Biochemist: A methionine sits on a helix at this site on TusB, a sulfurtransferase complex subunit from Halomonas. What meets it in our nanobody? Here are the sequences, each numbered sequentially rather than by an antibody scheme.

Target: MILHILNRAPASGPVASQALMAMKDEDTLLLIEDAVLAIMFPDWEGWQQLEGRIYLLEEDVRARGLENAVNHDACCCINVDAFVDLTERATQSVSWF

Starting nanobody: QVQLQESGGGLVQAGGSLRLSCAASGSTVDDQPFGWYRQAPGKLRELVAAIIDGDSIYYADSVKGRFTISRDNAKNTVYLQMNSLKAEDTAVYYCNALVREGPRPKFYWGQGTQVTVSS

The predicted pose of the binder on its target:
């Protein structure tokens, strides 16, 4: 399982699409910083492609006032401790900035 | 139930300005995220600007410095001021409210307003 980390919103250049193209079925995606704005992109292909394999860093969600907008059926908010655990369980982490 | 009505679209020359309005009912504009989206023919709908929290505003790179999102809580209305319009801004513009109803958030869309920029 490779952990992919993305900090760009879906409409901010090609980086989000590049991450999706590189991911395998067992890989997971963590959204940090402005990437948590994916919540405001209901048509983003990542929601269907990665159903159940998307994490949001809760500090970044809270900083942007998005706590009440999270669809917990589609993704999971995690804190820093859970992020560290995820990186320890992954065979590799790849950052998409 | 939330209802959104866009207005203010039309035909404008490149370099011109338009102000879009999104009147909301069934919810207030001051307590949930609002976004302006646009969709050109044959393209996916893209987020143009959003007011998320009182201090958190997002703009797409293609419109930064030209477009301004705002809200008027007394009128329960969200605005998009569009300046220095370009032909590539031609699209149907939708407003959207993201409202938590029970355990899940739900997107409410307006019907859209056409913006056409002539060169």
């Amino acid at each position: 399982m490779i952990l992919h980390i993305l900090n760009r919103a879906p409409a901010s250049g090609p980086v989000a699409s590049q991450a999706l193209m590189a991911m395998k079925d067992e890989d997971t995606l963590l959204l940090i910083e402005d990437a948590v704005l994916a919540i405001m992109f209901p048509d983003w292909e990542g929601w269907q492609q990665l159903e159940g394999r998307i994490y949001l860093l809760e500090e970044d969600v809270r900083a942007r006032g998005l706590e009440n907008a999270v669809n917990h059926d589609a993704c999971c908010c995690i804190n820093v401790d859970a992020f560290v655990d995820l990186t320890e369980r992954a065979t590799q982490s790849v950052s998409w900035f | 139930q939330v209802q959104l009505q866009e207005s203010g679209g039309g035909l404008v020359q490149a370099g011109g300005s338009l102000r879009l309005s999104c009147a909301a009912s069934g919810s207030t504009v001051d307590d949930q995220p609002f976004g302006w989206y646009r969709q050109a023919p044959g393209k996916l709908r893209e987020l143009v600007a959003a007011i998320i929290d009182g201090d958190s505003i997002y703009y797409a790179d293609s419109v930064k410095g030209r477009f301004t999102i705002s809200r008027d809580n007394a009128k329960n209305t969200v605005y998009l001021q569009m300046n220095s319009l370009k032909a590539e801004d031609t699209a149907v513009y939708y407003c959207n409210a993201l409202v938590r109803e029970g355990p899940r958030p739900k997107f409410y869309w307006g019907q859209g307003t056409q913006v056409t920029v002539s060169s």

Structural biologist: That is target M40, which lies against binder P33 and F107 while its backbone hydrogen-bonds to framework Y37. The binder's CDR2 covers target R64 to L66, and CDR3 runs along target N68 to D73. Every structure and binding verdict here comes from computation, not experiment.

Biochemist: What do I52Y and S56W do in CDR2?

Structural biologist: They make a poorer predicted binder than the parent sequence, our best design so far. Binder I52 rests on target G65 and L66, and S56 on target R64. The variant has no reliable placement, perhaps because the aromatic rings crowd this patch.

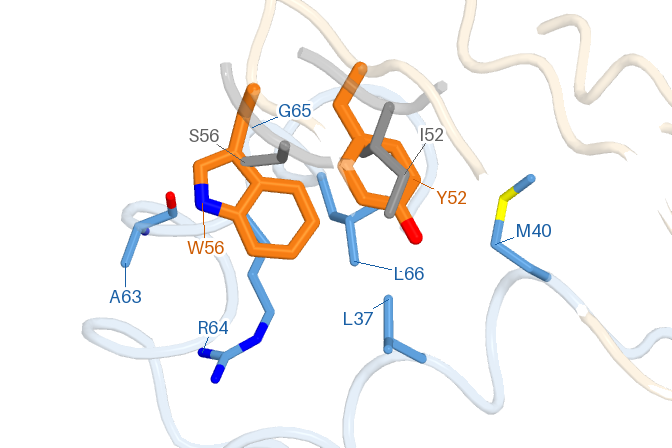
Binder mutations I52Y and S56W near target R64, G65 and L66, with old side chains gray, new ones orange and target residues blue. In every panel, a dashed line is a polar contact in that particular model; the text follows the consensus of the predictions, so the two can differ.

Biochemist: And S56E with F107I?

Structural biologist: This too is a poorer predicted binder. Glutamate might seem suited to target R64, but it arrives with the loss of the CDR3 ring covering target M40 and P42. The docking becomes uncertain, and either mutation could be responsible.

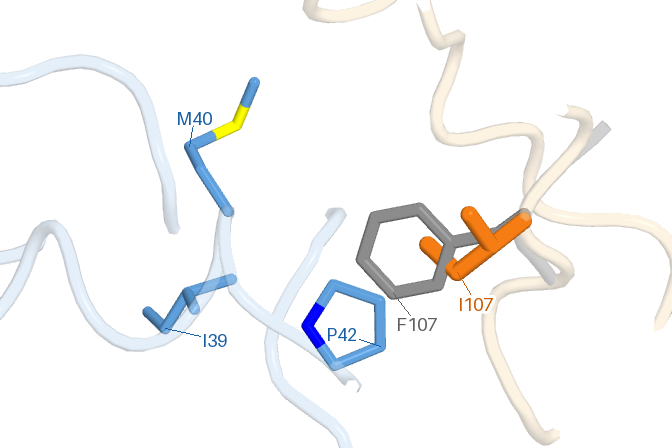
Binder F107I beside target I39, M40 and P42.

Biochemist: What about two charges in CDR3, L98K and F107D?

Structural biologist: Predicted binding is about the same, so the parent sequence stays. Binder K98 keeps leucine's contact with target A69 and also reaches I39, while D107 has no lasting contact. Lysine's long hydrocarbon stem may offset the missing ring.

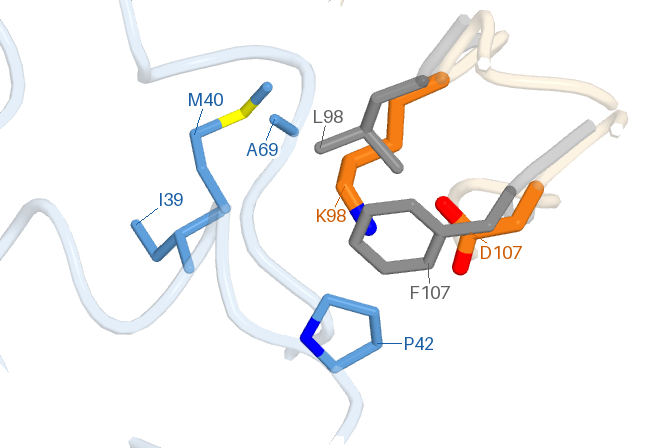
Binder L98K and F107D with target I39, M40, P42 and A69.

Biochemist: How about G35Q with F107I?

Structural biologist: The result is a poorer predicted binder, with no dependable pose. Binder G35, in CDR1, only grazes target M40. Glutamine adds bulk there just as position 107 loses its ring, so the effects are entangled.

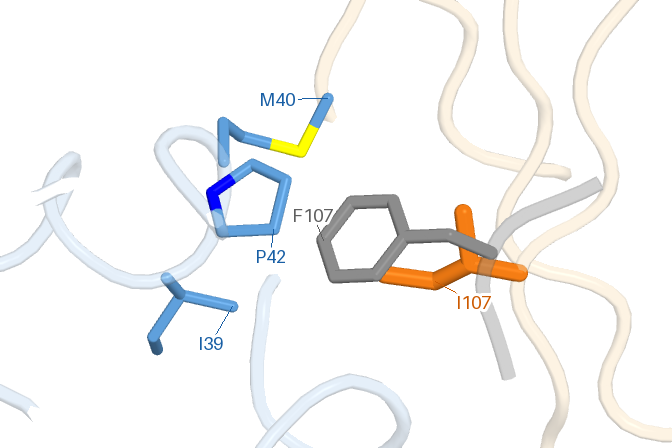
Binder F107I, laid onto the parent sequence's pose, near target I39, M40 and P42.

Biochemist: Suppose the CDR2 aspartate moves, through D53S and S56D?

Structural biologist: The prediction hardly shifts, and neither mutation is kept. Binder S53 lies on target G65 as the aspartate does. D56 only brushes target A63 and R64, forming no salt bridge despite the opposite charge nearby.

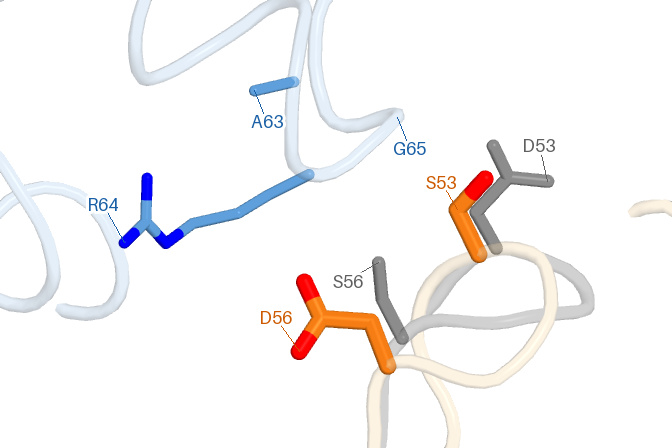
Binder D53S and S56D alongside target A63, R64 and G65.

Biochemist: What does G35N do alone?

Structural biologist: It gives a poorer predicted binder that cannot be placed with confidence. Here the mutation is isolated, and I infer that glycine leaves room near target M40 that an amide side chain would obstruct.

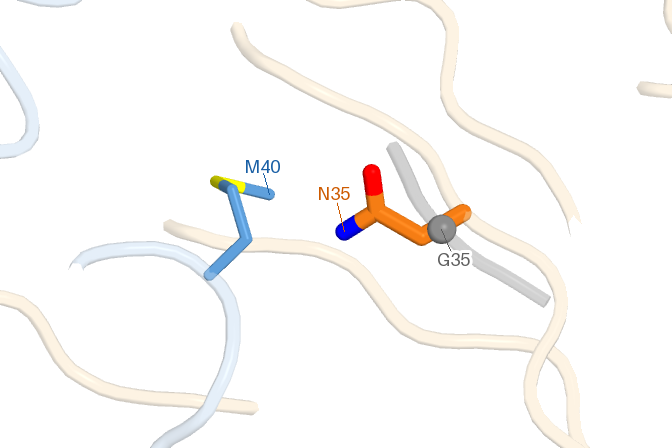
Binder G35N next to target M40.

Biochemist: And P33H with F107L?

Structural biologist: That pair yields a poorer predicted binder. Both original binder residues touch target M40, so its nonpolar surroundings change in CDR1 and CDR3 at once. No clear pose emerges to show which matters.

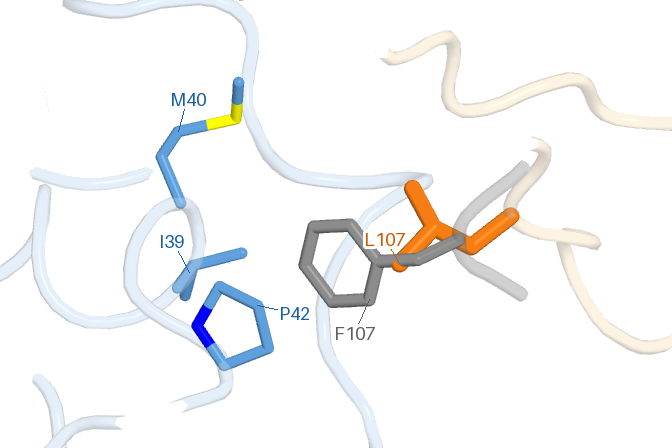
Binder F107L, overlaid on the parent sequence's pose, with target I39, M40 and P42.

Biochemist: What happens with I52Y and P105S?

Structural biologist: We get a poorer predicted binder, its position unresolved. Tyrosine again replaces the aliphatic contact with target G65 and L66, while serine removes the CDR3 proline lying along target A69, V70 and N71. Either could disturb the fit.

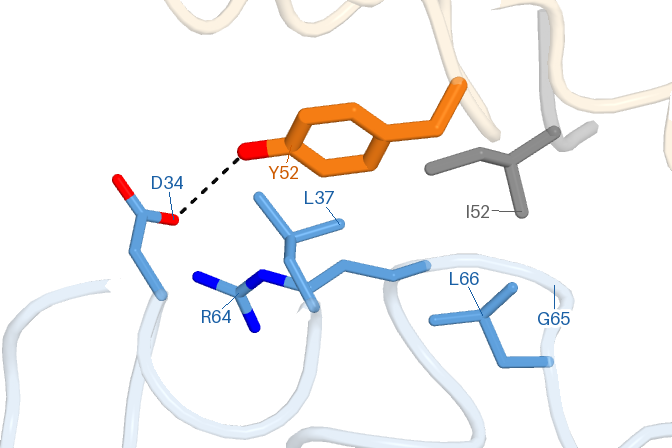
Binder I52Y among target D34, L37, R64, G65 and L66.

Biochemist: How do L98D and R100Y fare?

Structural biologist: They produce a poorer predicted binder without a trustworthy pose. Binder R100 hydrogen-bonds to the backbone of target N68 and V70, which tyrosine is unlikely to reproduce. Aspartate also puts a charge on a short side chain where leucine meets target A69.

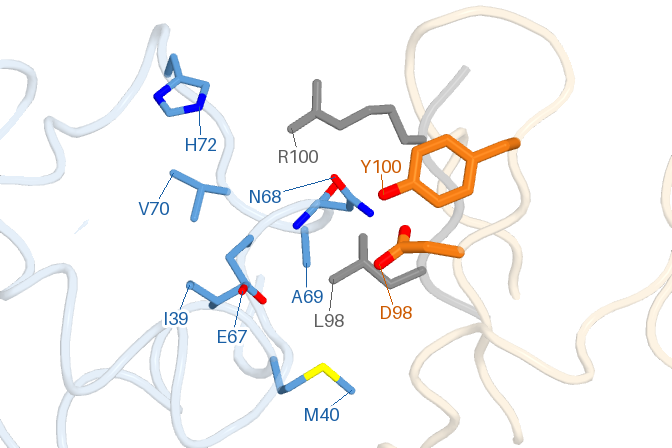
Binder L98D and R100Y, laid onto the parent sequence's pose, near target N68, A69 and V70.

Biochemist: And D53G with P105Q?

Structural biologist: Again the variant is a poorer predicted binder. Binder D53 touches target G65, and P105 lines target A69 to N71. Adding glycine and removing proline could loosen both loops, though the pose is too uncertain to tell.

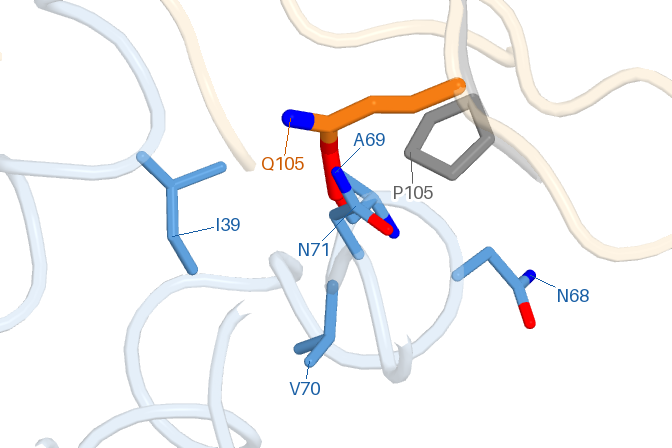
Binder P105Q near target A69, V70 and N71.

Biochemist: What about P33L and L98V?

Structural biologist: Predicted binding stays about level, leaving the parent sequence in place. Binder V98 still meets target A69, but position 33 trades target M40 for N68 and A69. Binder L47 picks up M40, and R100 and P103 gain hydrogen bonds to the backbone of target E67 and H72, respectively. Binder S56 loses target R64, and the rearrangement brings no net benefit.

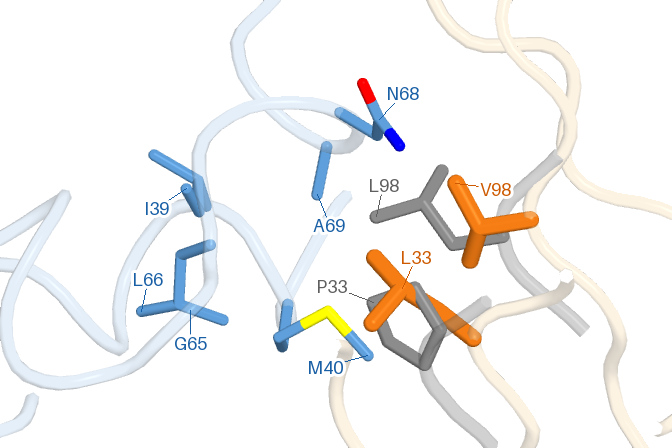
Binder P33L and L98V with target M40, N68 and A69.

Biochemist: What if D31N and D53S remove two acids?

Structural biologist: That is a better predicted binder, and it becomes the parent sequence. Binder position 31, in CDR1, makes no stable contact either way, and position 53 goes from resting on target G65 to skimming R64. These contacts don't explain the gain, though less negative charge might help.

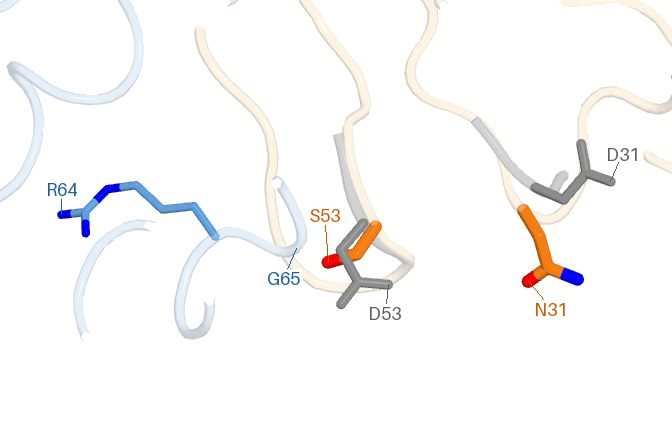
Binder D31N and D53S, shown with target R64 and G65.

Biochemist: And I52M with R104K?

Structural biologist: The variant is a far better predicted binder, and both mutations carry forward. Binder I52 now touches only target L66, whereas flexible, unbranched methionine reaches L37 too. Neighboring binder S53 settles onto target G65 and hydrogen-bonds with its backbone. In CDR3, K104 retains the salt bridge to target D73 and adds contact with N71, although R100 stops packing against target N68. Improved CDR2 fit is a plausible cause, but neither mutation is isolated.

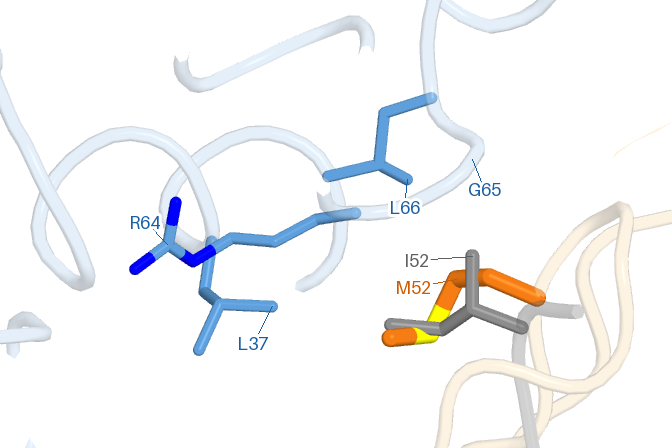
Binder I52M beside target L37, R64, G65 and L66.

Biochemist: What comes of M52H and R100P?

Structural biologist: A far poorer predicted binder, with no credible placement. Histidine puts a polar ring where methionine meets target L37 and L66. Proline cannot donate arginine's hydrogen bonds to the backbone of target N68 and V70, so two anchors are probably disrupted together.

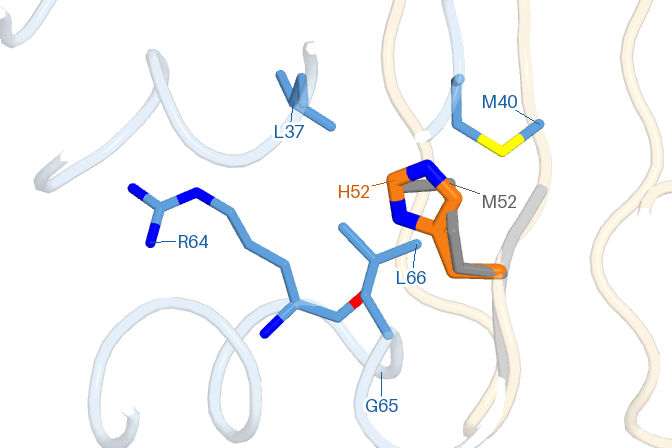
Binder M52H, overlaid on the parent sequence's pose, near target L37, G65 and L66.

Biochemist: How about K104R with F107Y?

Structural biologist: There is little predicted difference, so neither is adopted. Binder R104 keeps the salt bridge to target D73 but loses N71. Y107 still covers target P42 and adds a hydrogen bond to the backbone of target I39. Either positive residue seems workable at 104, unless the mutations offset each other.

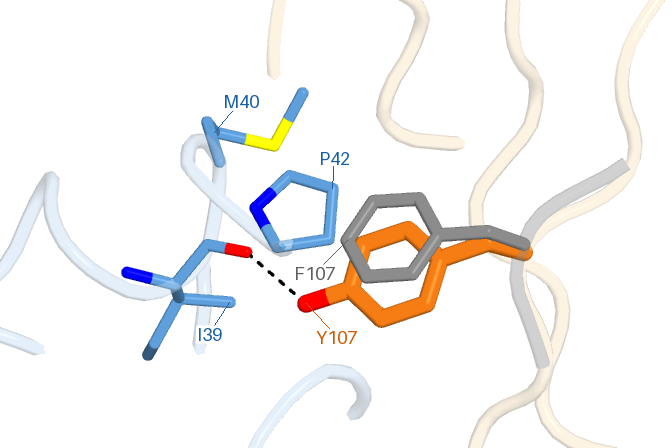
Binder F107Y with target I39, M40 and P42.

Biochemist: And S56D with K104S?

Structural biologist: Those make a poorer predicted binder. Binder D56 stays against target R64 and P33 gains target L66, but S104 scarcely reaches target N71 and D73. The lost salt bridge is the likelier cause, since S56D appears in an earlier neutral pair.

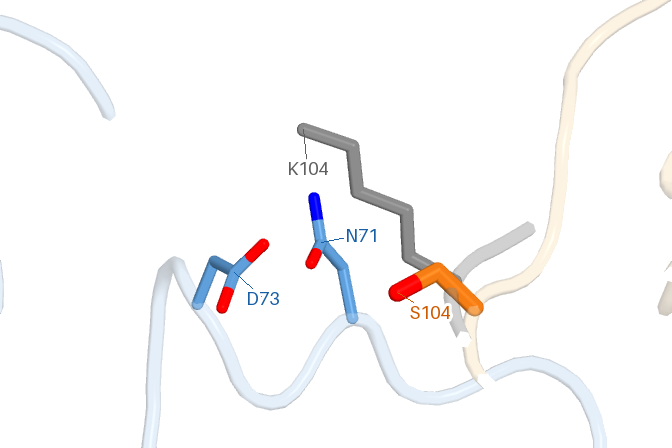
Binder K104S near target N71 and D73.

Biochemist: What does F107H do by itself?

Structural biologist: It gives a better predicted binder and joins the parent sequence. Histidine sits on target P42 just as phenylalanine does, so the contacts don't account for the improvement. A smaller, more polar ring may suit this spot near the target's backbone.

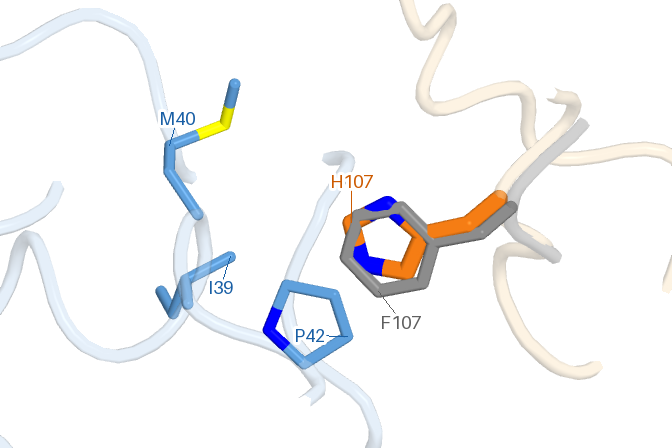
Binder F107H beside target I39, M40 and P42.

Biochemist: And G35L with S56E?

Structural biologist: This is a far poorer predicted binder, and its pose is unreliable. Leucine fills the space binder G35 leaves near target M40, while glutamate replaces serine against target R64. Crowding at 35 would fit the asparagine and glutamine variants, though glutamate may contribute.

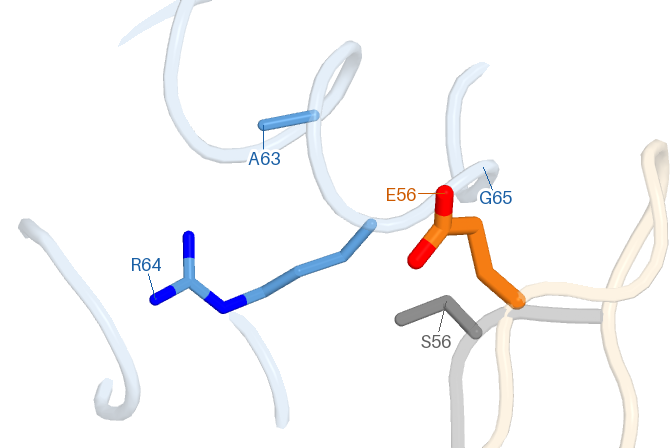
Binder S56E near target A63, R64 and G65.

Biochemist: What about F34V and S56P?

Structural biologist: Together they form a better predicted binder, and both are kept. Binder position 34, in CDR1, still only grazes target M40, and P56 rests on target R64 as serine does. Binder H107 gains a hydrogen bond to the backbone of target I39, and P33 reaches target L66, while S53 gives up some hydrogen bonding to target G65. Proline may stiffen CDR2, but the credit cannot be divided.

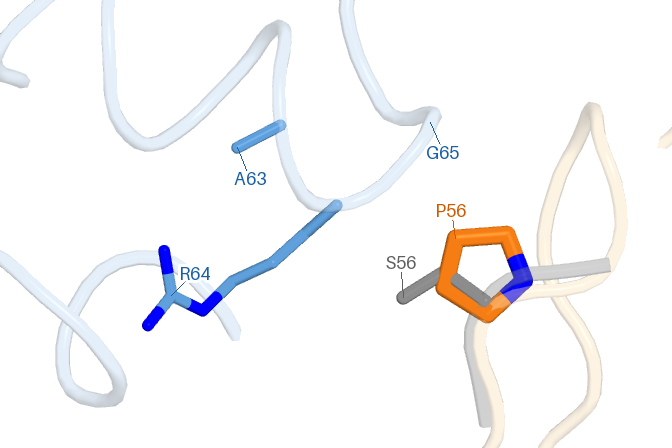
Binder S56P alongside target A63, R64 and G65.

Biochemist: Which design comes out best overall?

Structural biologist: That one, carrying D31N, F34V, I52M, D53S, S56P, R104K and F107H. It is a far better predicted binder than the starting nanobody, with a confidently modelled interface.

Final nanobody: QVQLQESGGGLVQAGGSLRLSCAASGSTVDNQPVGWYRQAPGKLRELVAAIMSGDPIYYADSVKGRFTISRDNAKNTVYLQMNSLKAEDTAVYYCNALVREGPKPKHYWGQGTQVTVSS

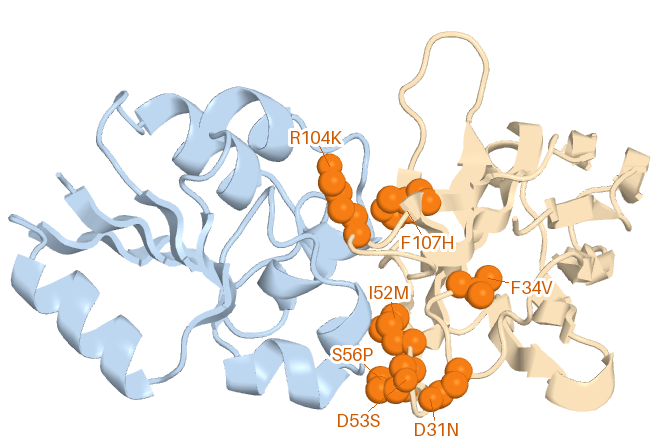
The final complex, with the target pale blue, the binder pale orange and side chains that differ from the start as orange spheres.

Biochemist: So what does this target want from a binder?

Structural biologist: The predictions favor close nonpolar packing supported by hydrogen bonds to the target's backbone. Around target M40 and P42, that means glycine at binder 35, proline at 33 and a small polar ring at 107. The framework contributes too, though it is never varied: binder Y37 bonds to the backbone of target M40, R45 pairs with target D43, L47 meets target F41, and W109 covers target P42.

In CDR2, they favor flexible, hydrophobic M52 against target G65 and L66, small S53 at the G65 backbone, compact P56 on target R64, and Y58 on target L37. In CDR3, they favor a hydrocarbon contact from 98 to target A69, R100 bonding to the backbone of target N68 and V70, P105 along target A69 to N71, and a positive charge at 104 for target D73.

The predictions argue against added bulk at binder 35, aromatic rings at 52, and giving up R100, P105 or the charge at 104, while acids at 56 show no benefit. Only G35N and F107H are tested alone, so the other preferences are inferences from paired mutations and modelled contacts.